# Editing a minibinder along a strand edge of an LGI2-like protein

The edge of a β-sheet poses a double chemical problem: a partner must satisfy its backbone hydrogen bonds while fitting side chains to an uneven mix of oily and charged neighbours. Here the edge belonged to leucine-rich repeat LGI family member 2-like, from Amniota, and the partner was an 82-residue minibinder. All structures and binding effects were computed rather than measured.

Target sequence: MPGIPVQLLFADEKKCPKSSFQKQVGDRRSHELLNSNSFTIIRDDAFAGLFHLEYLFIEGNKIETISRNAFRGLRDLTHLSLANNHIKALPRDVFSDLDSLIELDLRGNKFECDCKAKWLYLWLKMTNSTVSDVLCVGPPEYQEKKLNDVPSFDYECTTTGIQNHYH

Starting binder: EEIDANFVIILVGKDGEIYVIYDDGIVVRYNPGDNPEIQELLEKLKKLFKELRETDDEEEREEIREEIREVKRELIEAIAEQ

The two are predicted to dock like this:
């Protein structure tokens, strides 16, 4: 019954031509051809209609961007892996609908541990989910440090008013 | 840019329906029904995640993660053989 809106998984429309789509066959197994080389964006509602998903493994891809509502509605999801992608940051509240989440794997990404990561730092302290260690690739002073080991003071976005006053 | 059939997205629903999406664009949708091999692999996966949650030692956790990775590969192979 649920279909995967596969065009929502791709960032590069040039690599997902509609003419490559194959129809499903049989009730046990089907396949669809998307003619895509890589996944770089997970867009809003990428998994719409799959509200009974328990496990979602998106590993070893080239994901750079995840839209804020990419996981909207996945209230039964217990295990999410985004390991070994190219994620530098996650949008605020991206996990807000994941009420059943038990395990989250964010290892092997490109996280920048600066003030824009404050919400993730706070979320990781409050979640009951088991979350793999998140290693920073930047800024340079925190390279290879765990996101949770960066001093909480450095996640304060104290640029409120400062940028406006200088320029 | 790398074109490789090793890029895999695996989705498992509560009813046991499985989707495997490959980086070449192939989407395999599989409904195991009462297939005992697939059901056994899904139960093994669930057991390994429970063991992972109950294990504190990082070295032991990494060993369990390797077993999980192996079960994921076996699941994909079993589905492909259907």
């Amino acid at each position: 019954m649920p279909g995967i809106p596969v065009q929502l998984l791709f960032a590069d429309e040039k690599k997902c031509p509609k003419s490559s789509f194959q129809k499903q066959v049989g009730d046990r197994r089907s396949h669809e051809l998307l003619n895509s080389n890589s996944f770089t964006i997970i867009r809003d509602d990428a998994f719409a209609g799959l509200f009974h998903l328990e496990y979602l493994f998106i590993e070893g891809n080239k994901i750079e961007t995840i839209s804020r509502n990419a996981f909207r509605g996945l209230r039964d999801l217990t295990h999410l892996s985004l390991a070994n992608n190219h994620i530098k940051a996650l949008p605020r509240d991206v996990f807000s609908d994941l009420d059943s989440l038990i395990e989250l794997d964010l290892r092997g990404n490109k996280f920048e541990c600066d003030c824009k990561a404050k919400w993730l730092y706070l979320w990781l302290k409050m979640t009951n989910s088991t979350v793999s260690d998140v290693l920073c690739v930047g800024p340079p002073e925190y390279q290879e440090k765990k996101l949770n080991d960066v001093p909480s003071f450095d996640y304060e976005c104290t640029t409120t008013g400062i940028q406006n006053h200088y320029h | 840019e790398e074109i490789d059939a090793n890029f895999v997205i695996i989705l498992v629903g509560k009813d046991g329906e499985i989707y495997v999406i490959y980086d070449d664009g192939i989407v395999v949708r599989y409904n195991p029904g009462d297939n005992p091999e697939i059901q056994e692999l899904l139960e093994k996966l669930k057991k390994l995640f429970k063991e992972l949650r109950e294990t504190d030692d990082e070295e032991e956790r990494e060993e369990i993660r390797e077993e999980i990775r192996e079960v994921k590969r076996e699941l994909i192979e079993a589905i492909a053989e259907q």

In the starting model, the binder's first strand paired with the target's E54, Y55 and F57, while its helices reached toward the target's H79, I102 and R107.

## V8N and D23P

Both binder residues sat in loops, V8 grazing target F57 to N61 and D23 brushing target S36 and N37. This mutant was predicted to bind about as well as the starting design, which was retained. The pose moved, but N8 stayed peripheral and P23 only skimmed target L34 and F39, perhaps explaining the indifference.

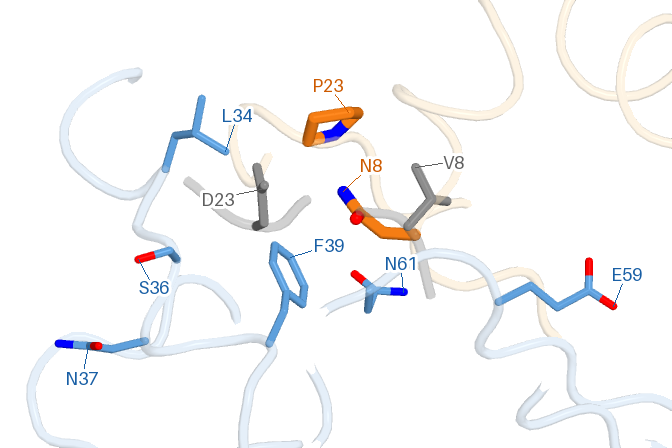
V8N and D23P near target L34, N37, F39 and N61, with old side chains gray, new ones orange and target residues blue. Only one of the repeated predictions is pictured each time, with dashes for its possible hydrogen bonds; some don't hold up in repeat predictions, and the text doesn't count them.

## L11A and D23P

D23P returned with an edit to first-strand L11, which had nestled against target F47, L53 and L56. In this mutant, the binder's predicted hold was far stronger, and both edits were carried forward. A11 kept only target L53, but the binder repositioned and P23 settled against target N37, S38 and F39. Trimming the leucine may have let the proline seat, though neither edit was tested alone.

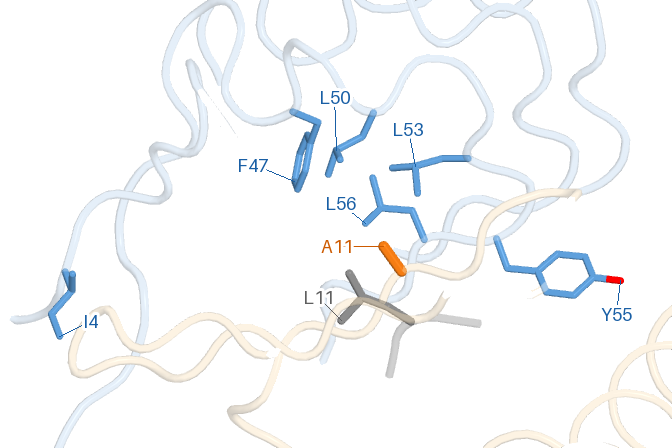
L11A beside target F47, L53 and L56.

## I9Q, G13S and R65Y

On the first strand, I9 lay against target F39 and I58, and G13 grazed H52 to E54; second-helix R65 met target R107. Carrying these edits, the binder formed a far weaker predicted interaction than the best design so far. Q9 hydrogen-bonded to the target's E59 backbone, S13 touched H52 and L53, and Y65 bonded to E103. Those gains may not have repaid putting an amide among hydrophobic groups.

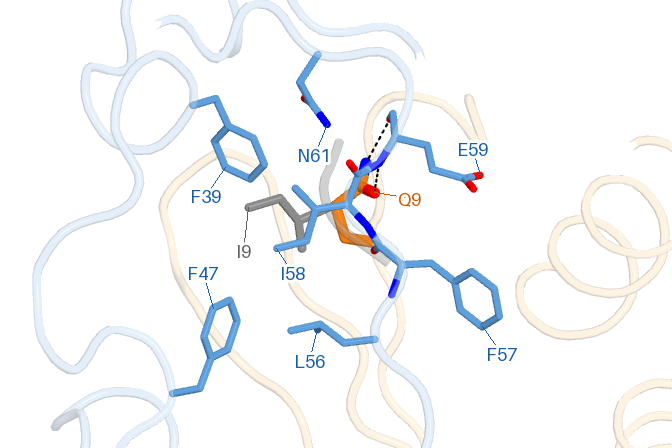
I9Q among target F39, I58 and E59.

## I3Y, P23M and E81G

The binder's I3 and E81 had no lasting target contacts, whereas P23 rested on target N37 to F39. The mutant was predicted to be a much weaker binder. Y3 reached target G60 and N61, but M23 kept only F39, and binder I9 lost that ring. Removing proline's constraint may have unsettled the loop.

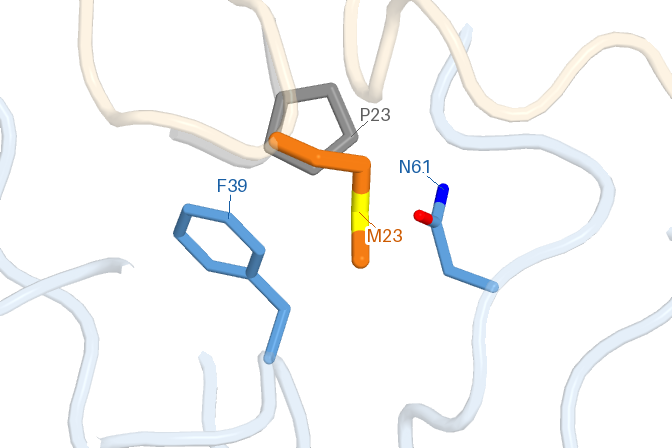
P23M near target F39 and N61, with the old binder laid onto the new pose.

## I9F, N31E and F49H

Binder I9 touched target F39 and I58, third-strand N31 made no steady contact, and first-helix F49 leaned on target Y55, F57 and H79. With these edits, the computed hold fell sharply. F9 traded target F39 for V6, F47 and L56, while H49 left Y55 and F57. Extra bulk on the strand or lost aromatic packing could each be responsible.

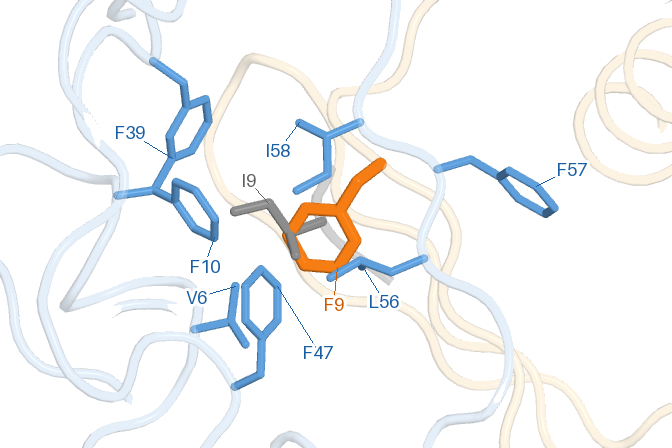
I9F among target V6, F39, F47, L56 and I58.

## P23A, V27I and R65K

Binder P23 lay along target N37 to F39, third-strand V27 brushed C16, and R65 met R107. The mutant's modelled interaction was far weaker than that of the best design so far. I27 found target V6, but A23 made only glancing contacts and K65 none that lasted. Losing the proline's seat was again a plausible cause.

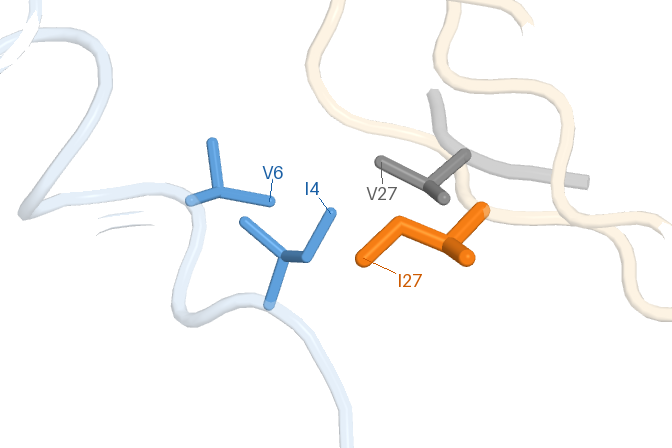
V27I near target I4 and V6, with the old binder laid onto the new pose.

## D4S, V12L and I26L

Binder D4 had no steady partner, I26 grazed target R28, and V12 paired with target E54 and Y55. This mutant was predicted to bind much more weakly. L12 preserved the pairing and L26 reached target V25, but binder I9 slipped off target F39. Leucine favors strands less than β-branched valine, which may have mattered; the local contacts explain little.

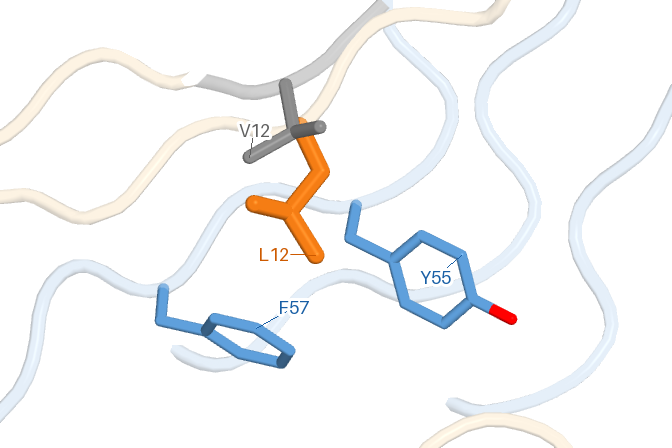
V12L beside target Y55 and F57.

## A11I, V12I and G13R

These edits ran along the pairing strand, where A11 touched target L53, V12 bonded to E54 and Y55, and G13 skimmed H52 to E54. In this mutant the predicted hold was stronger, and it became the best design so far. I11 recovered target F47 and L56, I12 kept the pairing, and R13 hydrogen-bonded to the target's F51 backbone. Evidently position 11 did not have to be small. β-branched residues may have steadied the strand, though the edits share the credit.

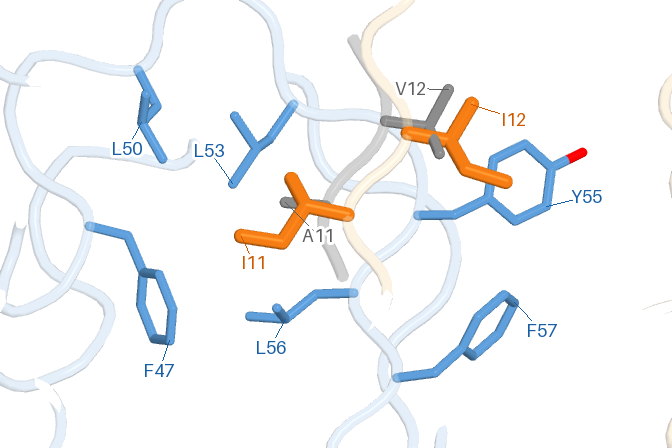
V12I and A11I against target F47, L53, Y55 and L56.

## D56K and R65Y

Binder D56 sat in a loop without stable contacts, and R65 faced the like-charged target R107. Carrying both edits, the binder roughly matched the best design so far in predicted binding, and neither was kept. K56 found no partner, while Y65 lay against target D105 and R107. Removing the apparent repulsion brought no net benefit.

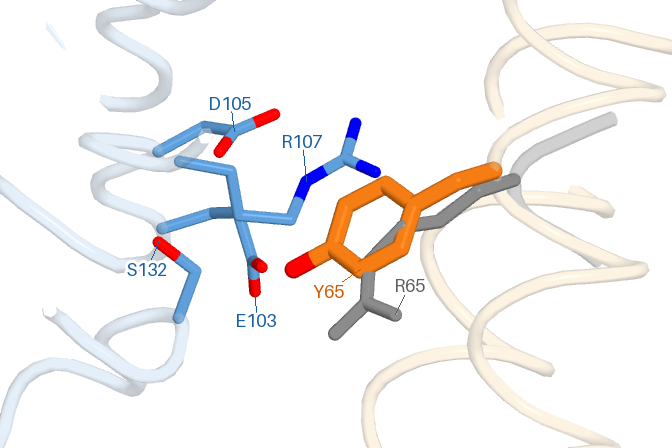
R65Y near target E103, D105 and R107.

## I9Q and R13S

Binder I9 covered target F39 and I58, and R13 bonded to the target's F51 backbone. The mutant was predicted to be a far weaker binder. Its placement was too uncertain for contacts to be read, although weakening both ends of the strand together would be a reasonable explanation.

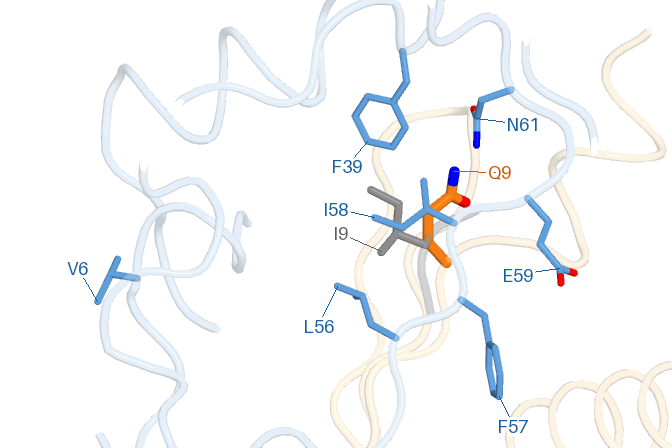
I9Q near target F39, I58 and E59.

## R13S and R53H

Besides binder R13's bond to target F51, these edits involved first-helix R53, which rested on target I102. The mutant's computed hold was weaker. H53 kept I102 and added a hydrogen bond to target T130, whereas S13 merely brushed H52 to E54. Serine was probably too short to replace the arginine's bond.

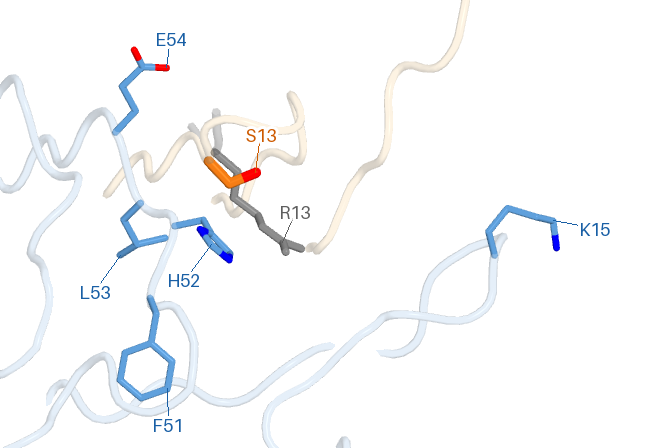
R13S near target F51, H52, L53 and E54.

## Y19K, D24F and R53M

Second-strand Y19 lay against target F10 and L50, loop residue D24 grazed N35, and R53 touched I102. With these edits, the predicted interaction was far weaker. F24 gained target F21 and L34 and M53 retained I102, but K19 only skimmed L50. Exchanging an aromatic ring for a charge on that hydrophobic patch was the likeliest cost.

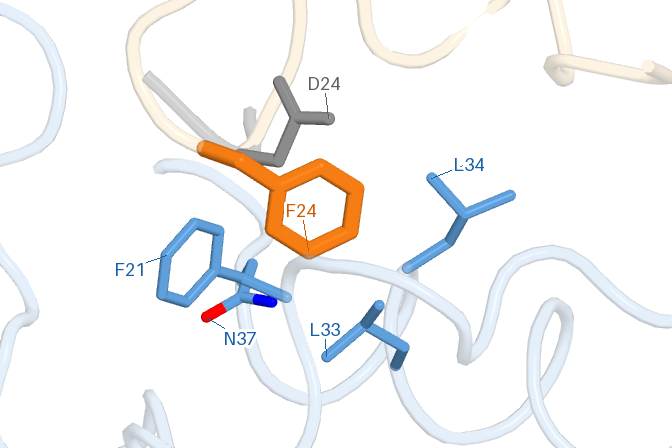
D24F near target F21 and L34, with the old binder laid onto the new pose.

## I9Q and R65Y

Binder I9 again started against target F39 and I58, and R65 against R107. This mutant was predicted to bind more weakly than the best design so far. Q9 hydrogen-bonded to target N61 and the E59 backbone but lost F39; Y65 again met D105 and R107. Since R65Y had been tolerated alongside D56K, the glutamine probably caused the decline.

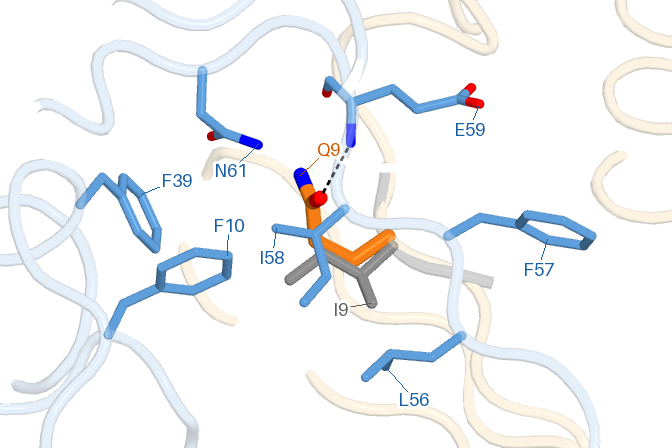
I9Q among target F39, I58, E59 and N61.

## I12D, R65P and R69L

Binder I12 paired with target E54 and Y55, while second-helix R65 and R69 lay near target R107. In this mutant, the modelled hold was far weaker. D12 lost the pairing, binder I10 lost its backbone bond to target F57, and P65 and L69 scarcely reached the target. Aspartate suits strands poorly and proline disrupts helices, so either could have dislodged the binder.

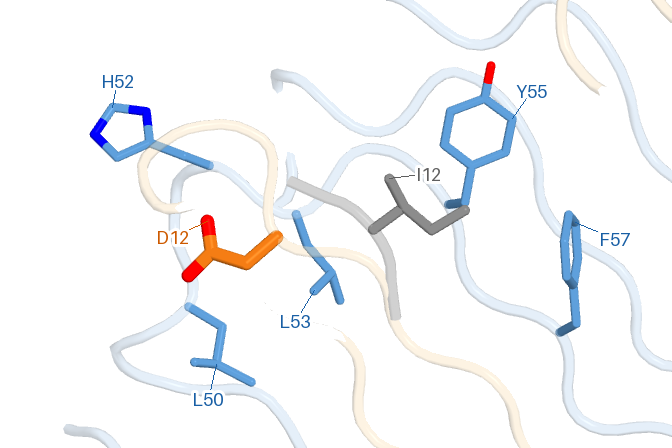
I12D near target H52, L53 and Y55.

## K14L, P23A and D34L

Among these loop residues, K14 bonded to the target's H52 backbone and touched E54 and D76, P23 rested on target N37, and D34 had no steady contact. Carrying the edits, the binder formed a much weaker predicted interaction. L14 kept the same neighbours, while A23 and L34 lacked lasting ones. Removing a positive charge beside two acids, or losing the proline, could account for it.

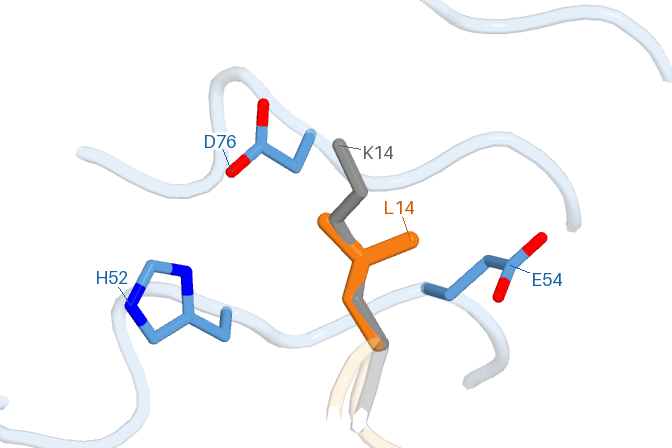
K14L beside target H52, E54 and D76, with the old binder laid onto the new pose.

## What this target wants from a binder

The best design overall carried L11I, V12I, G13R and D23P. It was predicted to bind far better than the start, with a confidently modelled interface.

Final binder: EEIDANFVIIIIRKDGEIYVIYPDGIVVRYNPGDNPEIQELLEKLKKLFKELRETDDEEEREEIREEIREVKRELIEAIAEQ

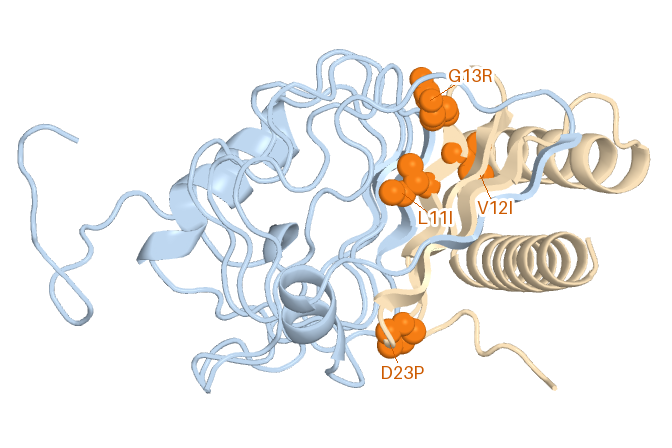
The final complex, with the target pale blue, the binder pale orange and side chains that differ from the start as orange spheres.

The predictions favor a β-branched, hydrophobic strand at binder positions 9 to 12, paired with the target's E54, Y55 and F57. Isoleucine suited position 9 against target F39 and I58, and position 11 against F47, L53 and L56, although alanine also served at 11. Beyond that stretch, they favor arginine at 13 reaching the target's F51 backbone, lysine at 14 beside its acids, and proline at 23. They also support keeping aromatic Y19 against target F10 and L50, and F49 against Y55 and F57. Binder position 65 appeared more permissive.

Because edits came in groups, these preferences remain inferences. Mutants predicted to bind worse argue against glutamine or phenylalanine at 9, leucine or aspartate at 12, serine at 13, replacing P23, and giving up hydrophobic packing for a new hydrogen bond.